Point mutations in a nanobody against a SLAP domain-containing protein

The target was a SLAP domain-containing protein from Bacillaceae.

Target sequence, possibly a single domain of the protein: MQKLIFHPKWDKTISIKDRKLIELCFAEAAVMENQPIEFTPLWHARNHKQELLVTAIVHNTSKQPFSFHERKISYHDRAGKAAEHQFSIKSLIIEPHTSMPWTFIFPLNTIIKGPLHENAKLEI

Starting nanobody, numbered sequentially rather than by an antibody scheme: QVQLVESGGGLVQPGGSLRLSCAASGFTLNDGILGWFRQDPGKEREFVAALFTLTNRTAYADSVKGRFTISRDNAKNTLYLQMNNPKPEDTAVYYCARRSPDGDFPPGGDGWYWGQGTQVTVSS

Folding the sequences together gives this model.
Amino acid sequence: MQKLIFHPKWDKTISIKDRKLIELCFAEAAVMENQPIEFTPLWHARNHKQELLVTAIVHNTSKQPFSFHERKISYHDRAGKAAEHQFSIKSLIIEPHTSMPWTFIFPLNTIIKGPLHENAKLEI
Amino acid sequence: QVQLVESGGGLVQPGGSLRLSCAASGFTLNDGILGWFRQDPGKEREFVAALFTLTNRTAYADSVKGRFTISRDNAKNTLYLQMNNPKPEDTAVYYCARRSPDGDFPPGGDGWYWGQGTQVTVSS
Repeated sequence: MQKLIFHPKWDKTISIKDRKLIELCFAEAAVMENQPIEFTPLWHARNHKQELLVTAIVHNTSKQPFSFHERKISYHDRAGKAAEHQFSIKSLIIEPHTSMPWTFIFPLNTIIKGPLHENAKLEI
Repeated sequence: QVQLVESGGGLVQPGGSLRLSCAASGFTLNDGILGWFRQDPGKEREFVAALFTLTNRTAYADSVKGRFTISRDNAKNTLYLQMNNPKPEDTAVYYCARRSPDGDFPPGGDGWYWGQGTQVTVSS
């Protein structure tokens, strides 16, 4: 049974409204179980360094814990690949059958194109 | 000047239908999370429906699932709530809302922007 968990850093800062929306988005997600790691994108933004921040629910559908060690993740929209970056996120371990929201930060030099359009996907 | 203006409220009979509109100005309805909330006098606003623009996924409160539909028309820069088979319990002020994309990590604060509201009254 898949469950939604918030990392402690998220628990400290997330608003009640945003938590509820993420919970409802998780409840409506159609996790296909085609891959051990699947993503449900929520939104993206740029920060003051012009990095692309992509927030998504990360679904670990497998029986093994998952961690990000030198993992290439690409961000796509309807116009194709928009960014790609290798992530090592020591603080994020996703337990079996657990979904967690997280923000992936793509440095400016890894952004291939903009503006970003609908039909957003993350691929690992 | 970001502005959200709701319209289409009024009196409706149980079992009928009503469509609420929310015109946006100062921004386009192509990013963030778009939503409808409602509020009875003396109570907190309650979630009704949301549309996640990156994926076009929707989420609904259990009380309205199957009866209400959120949608948008990008050409008119307008968000809609189609209310089918309304019940007296659906009587409330309905608010259009948008959650701006968050450029901080972890996300924090209240990034929701609200319209003025439109009254819906479902006669008994």

All structures, and all gains or losses in binding, were computed rather than measured.

1. G108Y put a tyrosine in the binder's CDR3, where Gly108 had only grazed target Thr13. The mutant was a poorer predicted binder than the starting nanobody, which remained the working design. Tyr108 found no lasting partner, while binder Pro101 lost contact with target Ala45 and binder Pro107 with target Trp43. The loop may have needed the small size or backbone freedom of glycine.

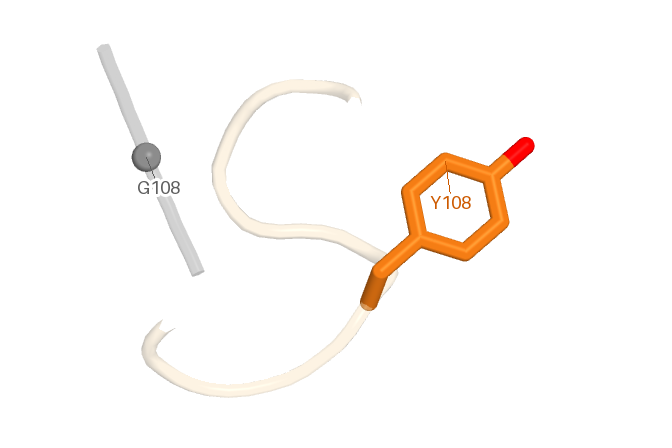
G108Y, with the old binder laid onto the new pose, the old residue gray and the new orange; target residues are blue in close-ups, but none is near enough to draw here. Throughout, dashed lines are the polar contacts of just the one model drawn; only those that persist from model to model count as bonds in the text.

2. P107D replaced a CDR3 proline that lay against target Trp10 and Trp43 and hydrogen-bonded through its backbone to target Thr13. Predicted affinity was essentially unchanged, and the mutation was not kept. Asp107 made no steady contact, but binder Gly103 gained a backbone hydrogen bond with target Arg46, and binder Asp104 and Arg99 met target Asn47 and Trp43, respectively. These gains may have offset the losses here and elsewhere.

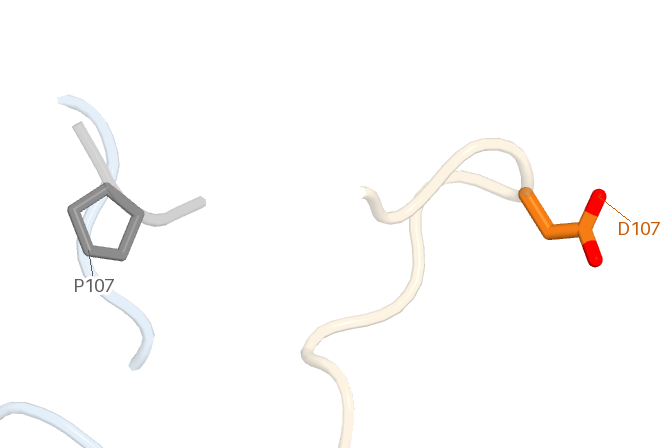
P107D, with the old binder laid onto the new pose and no target residue close enough to draw.

3. N56R introduced a long, positive side chain at a CDR2 position that had no steady contact with the target. The calculation disfavored it. Arg56 formed a salt bridge with target Glu118, but the backbone hydrogen bond from binder Pro107 to target Thr13 disappeared. The new ion pair perhaps returned too little to pay for desolvating and ordering an arginine.

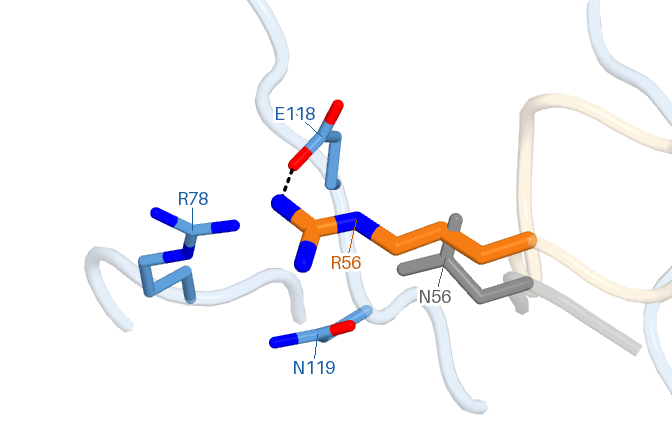
N56R, shown with target Arg78, Glu118 and Asn119.

4. W112D exchanged a CDR3 tryptophan for aspartate. The indole had rested on target Lys17 and Leu21 and donated a hydrogen bond to target Asp18. By the model, this mutant was far less likely to bind, and it could not be placed reliably on the target. A plausible cause was the loss of a broad nonpolar surface, compounded by a negative charge brought close to Asp18.

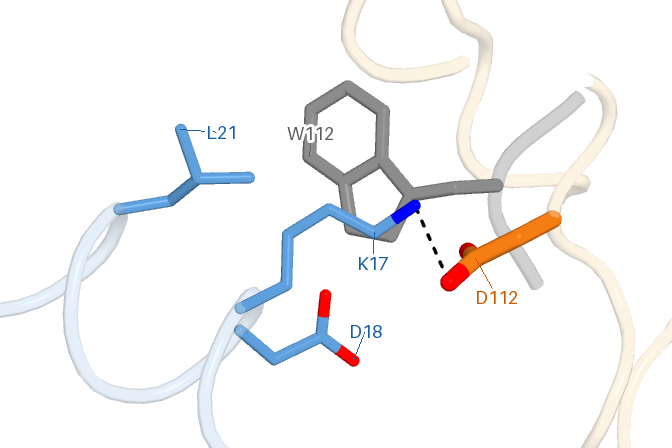
W112D, shown with target Lys17, Asp18 and Leu21.

5. R57L substituted leucine for a CDR2 arginine that leaned on target Thr40. Predicted affinity was higher, and the mutant became the working design. Leu57 made only light contact with target Cys25, Glu28, Ala29 and Thr40, and binder Trp112 lost its hydrogen bond to target Asp18. The contacts did not readily explain the gain, although a compact nonpolar group may have been easier to accommodate beside Cys25 and Ala29.

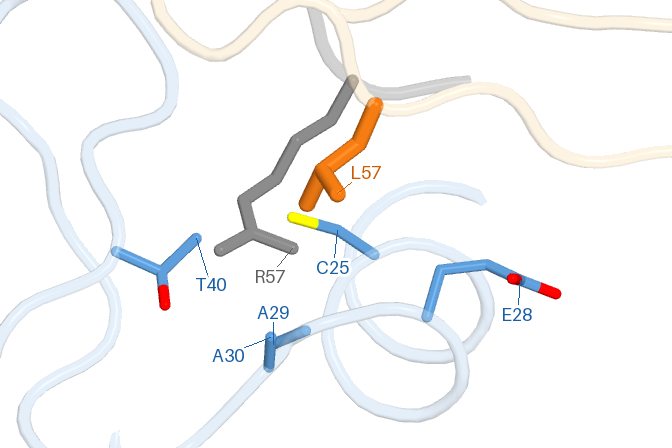
R57L, shown with target Cys25, Glu28, Ala29, Ala30 and Thr40.

6. L57E placed a carboxylate where the new leucine brushed target Cys25, Glu28, Ala29 and Thr40. The result was a much poorer predicted binder. Glu57 held no steady contact, and nearby binder Leu54 and Ala59 parted from target Leu42 and Leu24, respectively. Repulsion from target Glu28 probably contributed, and hydrogen bonds gained elsewhere did not compensate.

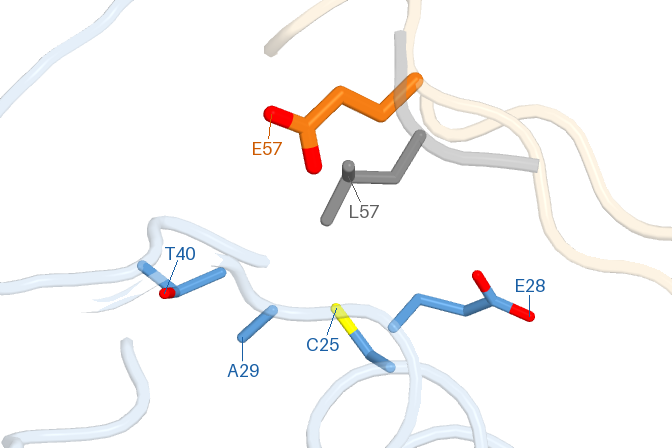
L57E, shown with target Cys25, Glu28, Ala29 and Thr40.

7. L57W presented a large aromatic ring to the same target patch that Leu57 touched lightly. This mutant was inferior by the score, so leucine stayed. Trp57 settled against target Cys25 and Glu28, while binder Phe52 lost its own contact with Cys25. The indole may have competed with its neighbor for space, suggesting that the position suited a nonpolar residue of moderate size.

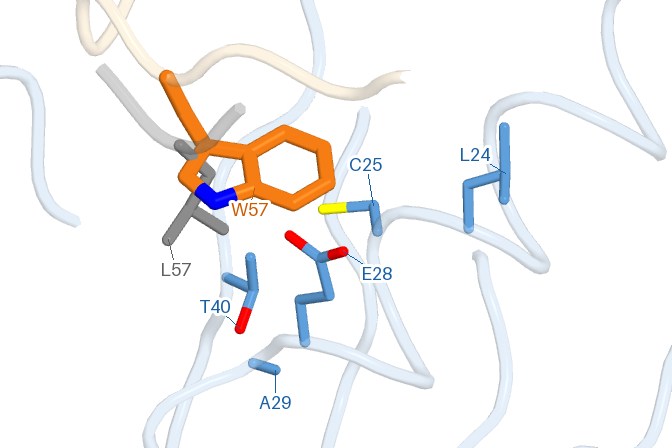
L57W, shown with target Leu24, Cys25, Glu28, Ala29 and Thr40.

8. R99F changed a CDR3 arginine that lay against target Asp18 and formed a salt bridge with it. Predicted affinity was lower. Phe99 touched target Asp18, Leu21 and Trp43, a wider footprint than the arginine's, but could not pair with the carboxylate. The added nonpolar contact was apparently worth less than the lost charge complementarity.

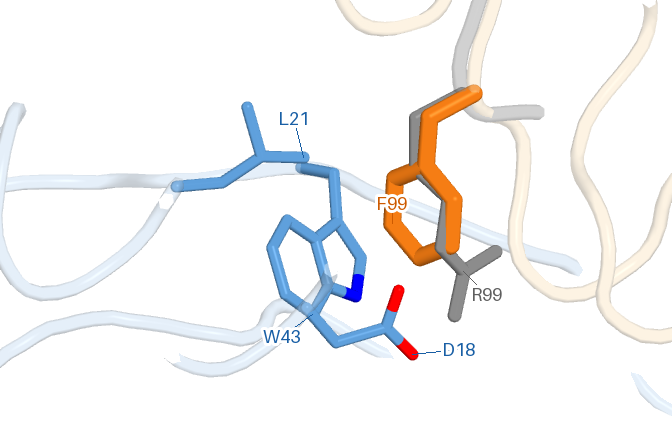
R99F, shown with target Asp18, Leu21 and Trp43.

9. T53R installed arginine in place of a CDR2 threonine with no regular partner on the target. The calculation strongly disfavored the mutant. Arg53 scarcely reached target His117, while in the binder's CDR3, Phe105 came away from target Trp102 and Thr103, and Pro106 from target Trp10. The effect may have been indirect, with the small threonine helping to maintain a loop shape that arginine disturbed.

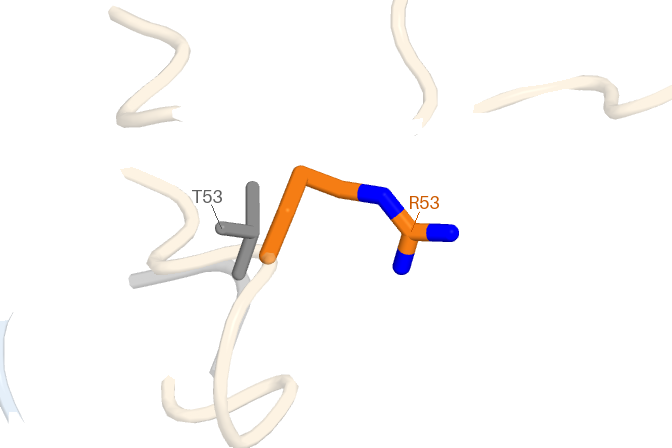
T53R, with no target residue close enough to draw.

10. F52L trimmed a CDR2 phenylalanine seated among target Leu21, Cys25 and Leu42. By the model, the mutant was about as likely to bind as the working design, which retained Phe52. Leu52 kept the contacts with Cys25 and Leu42 but gave up Leu21, and binder framework residue Phe47 picked up target Lys20. Nonpolar character seemed to matter more here than aromaticity.

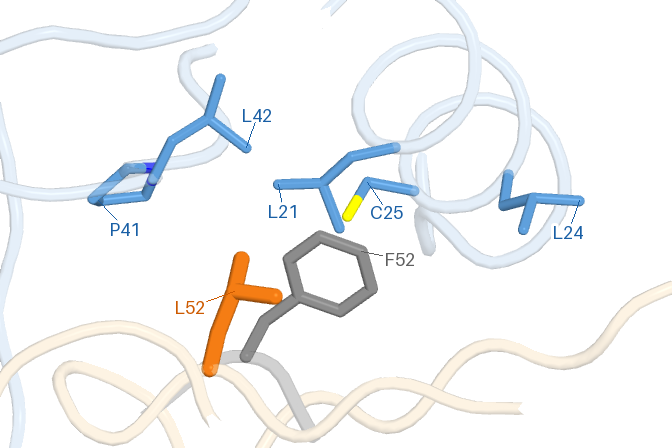
F52L, shown with target Leu21, Leu24, Cys25, Pro41 and Leu42.

11. D31T removed a negative charge from CDR1, where Asp31 made glancing contact with target His44. The calculation had no clear preference, and the aspartate was retained. Thr31 had no steady partner. Elsewhere, binder Arg99 gained contact with target Trp43, while binder Leu54 lost target Leu42 and binder Phe105 lost target Trp102. The side chain at position 31 appeared to contribute little.

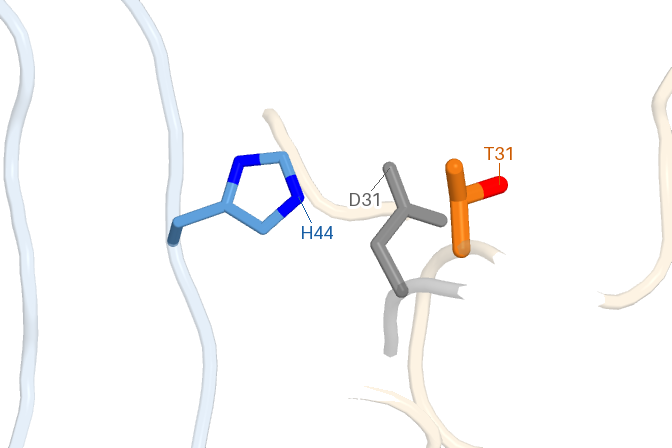
D31T, shown with target His44.

12. T55L enlarged a CDR2 residue that rested on target Pro41. The mutant was a poorer predicted binder. Leu55 reached target Thr40 as well as Pro41, but binder Phe105 separated from target Trp102 and binder Pro107 from target Trp10. The larger side chain may have shifted the binder's seating, though the contacts alone did not establish a cause.

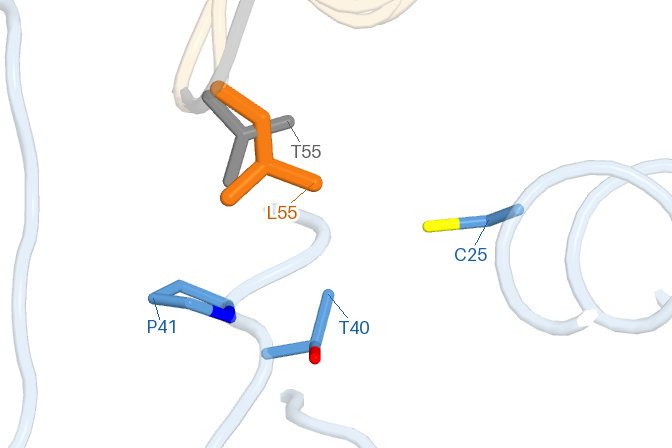
T55L, shown with target Cys25, Thr40 and Pro41.

13. W112F put a smaller aromatic ring in CDR3, where the tryptophan of the working design still lay on target Lys17 and Leu21 but no longer hydrogen-bonded to target Asp18. The calculation favored this mutant, and W112F was carried forward with R57L. Phe112 preserved both contacts. Binder Asp31 gained a hydrogen bond to target His44 and binder Arg99 met target Trp43, although binder Phe105 lost target Trp102 and Thr103, and binder Pro106 lost target Trp10. A phenyl ring seemed sufficient to cover this part of the target helix, and may have fitted it more easily.

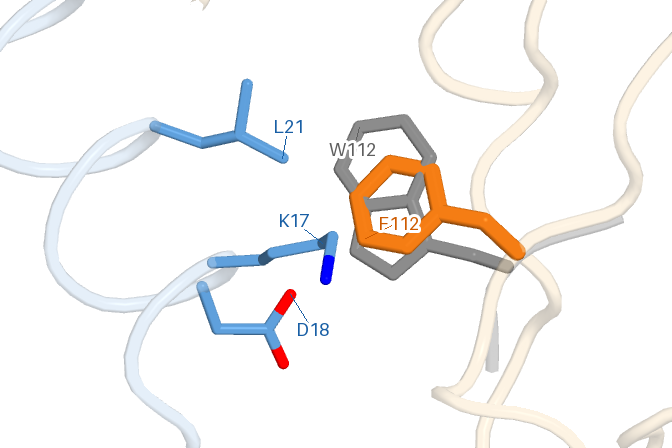
W112F, shown with target Lys17, Asp18 and Leu21.

14. R99F was made again, now alongside Phe112, in a design whose Arg99 touched target Trp43 in addition to pairing with target Asp18. Predicted affinity was much lower. Phe99 once more contacted target Asp18, Leu21 and Trp43, and binder Pro101 also reached Trp43, but binder framework residue Trp114 lost target Lys17. The missing salt bridge was common to both R99F mutants and was the likeliest reason for the decline.

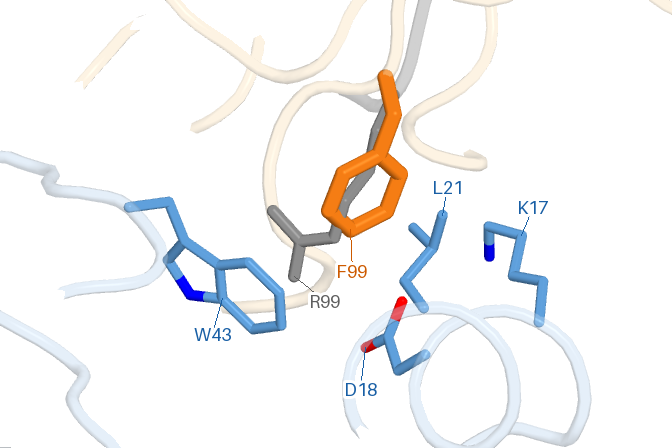
R99F, shown with target Lys17, Asp18, Leu21 and Trp43.

15. I33P introduced proline into CDR1 in place of an isoleucine that bore on target Leu21 and Trp43. The mutant was a better predicted binder and became the working design, retaining R57L and W112F. Pro33 kept both contacts. Binder Asn30 now made a backbone hydrogen bond to target His44, which lost its bond to binder Asp31, and Asn30 also hydrogen-bonded to target Glu118. Binder Phe105 returned to target Trp102. Proline's restricted backbone may have held CDR1 in a productive shape while its ring supplied the nonpolar surface.

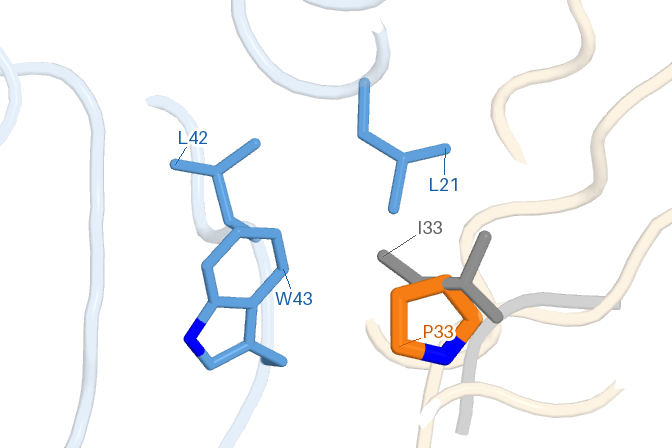
I33P, shown with target Leu21, Leu42 and Trp43.

16. N30K replaced the CDR1 asparagine that was hydrogen-bonded to target His44 and Glu118. Predicted affinity stayed about level, and the mutation was not adopted. Lys30 formed a salt bridge with Glu118, but the backbone bond to His44 was gone, as were the contacts of binder Phe105 with target Trp102 and of binder Pro106 with target Lys9 and Trp10. The ion pair seemed only to balance what was given up.

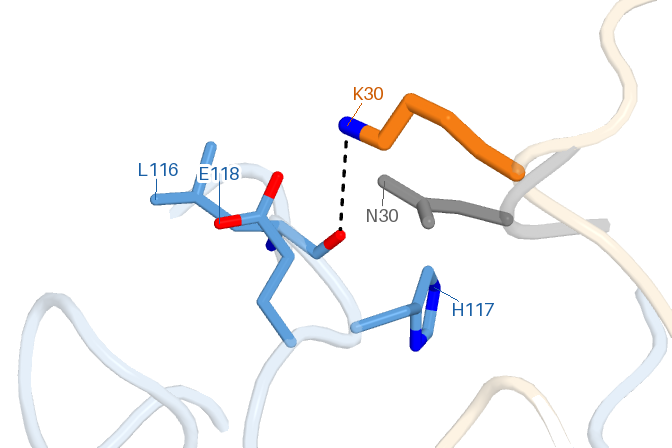
N30K, shown with target Leu116, His117 and Glu118.

17. F112Y added a hydroxyl to the CDR3 ring lying against target Lys17 and Leu21. The mutant was neither superior nor inferior by the score, so phenylalanine stayed. Tyr112 kept both contacts and added a hydrogen bond to target Asp18. That bond probably did little more than replace those the two polar groups would otherwise make with water.

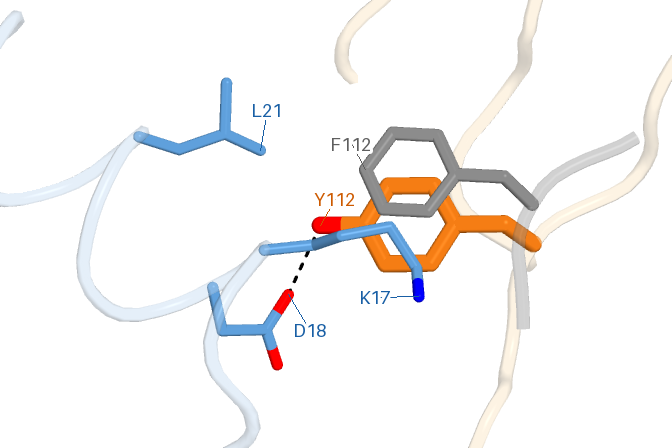
F112Y, shown with target Lys17, Asp18 and Leu21.

18. R99P placed proline at the CDR3 position where arginine paired with target Asp18 and touched target Trp43. By the model, the mutant was far less likely to bind. No reliable bound arrangement emerged, so its contacts could not be read. Proline removed the positive charge and may also have distorted the base of the loop.

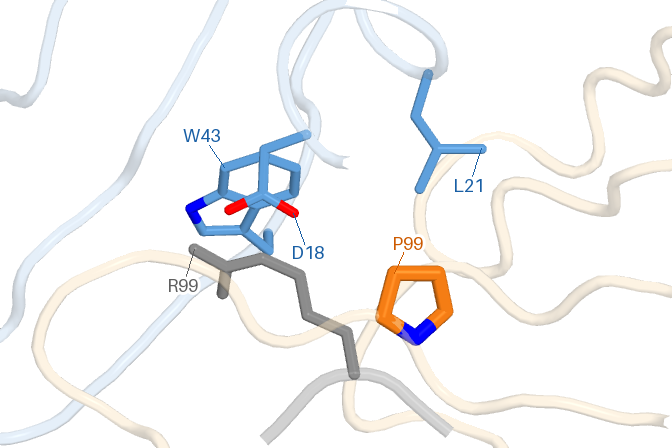
R99P, shown with target Asp18, Leu21 and Trp43.

The best design overall was mutant 15, which carried I33P/R57L/W112F. It was a far better predicted binder than the starting nanobody, and its interface was modelled with confidence.

Final sequence: QVQLVESGGGLVQPGGSLRLSCAASGFTLNDGPLGWFRQDPGKEREFVAALFTLTNLTAYADSVKGRFTISRDNAKNTLYLQMNNPKPEDTAVYYCARRSPDGDFPPGGDGFYWGQGTQVTVSS

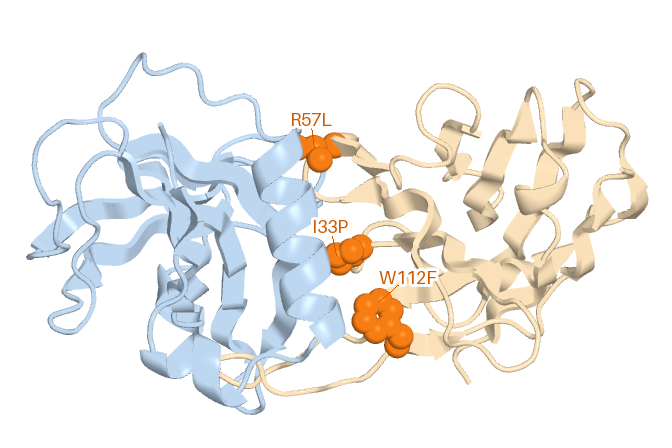
The whole final complex, with the target pale blue, the binder pale orange and the side chains that differ from the start as orange spheres.

The predictions favored a binder that covered the target's nonpolar surface around Leu21, Leu24, Cys25, Leu42 and Trp43 and matched the charges beside it. In the binder's CDR3, they favored arginine at position 99, paired with target Asp18, and an aromatic ring at 112 against target Lys17 and Leu21, where phenylalanine surpassed tryptophan and tyrosine did about as well as phenylalanine. They also preferred proline to isoleucine at binder position 33 and leucine at 57, which in the final model lay against target Cys25 and Glu28. Either phenylalanine or leucine served at 52.

Other contacts in the final model came from binder residues that were never mutated, so their side-chain preferences remained untested. Leu54 nestled among target Pro41, Trp43, His44, His117 and Ala120, with backbone hydrogen bonds to target Asn119 and Ala120. Binder Lys65 and Asp110 formed salt bridges with target Glu28 and Lys17, respectively. Binder Phe47 and Ala59 covered target Leu24, while binder Phe105 and Pro106 reached the patches around target Trp102 and Trp10.

The predictions disfavored acidic residues at binder positions 57 and 112, each near a target carboxylate, and both replacements of Arg99. They also disfavored the bulkier residues tried at binder positions 53, 55, 56 and 108, and tryptophan at 57. An extra salt bridge, hydrogen bond or nonpolar contact did not by itself raise predicted affinity; each favored mutation instead put a more compact, nonpolar side chain at a position that already touched the target.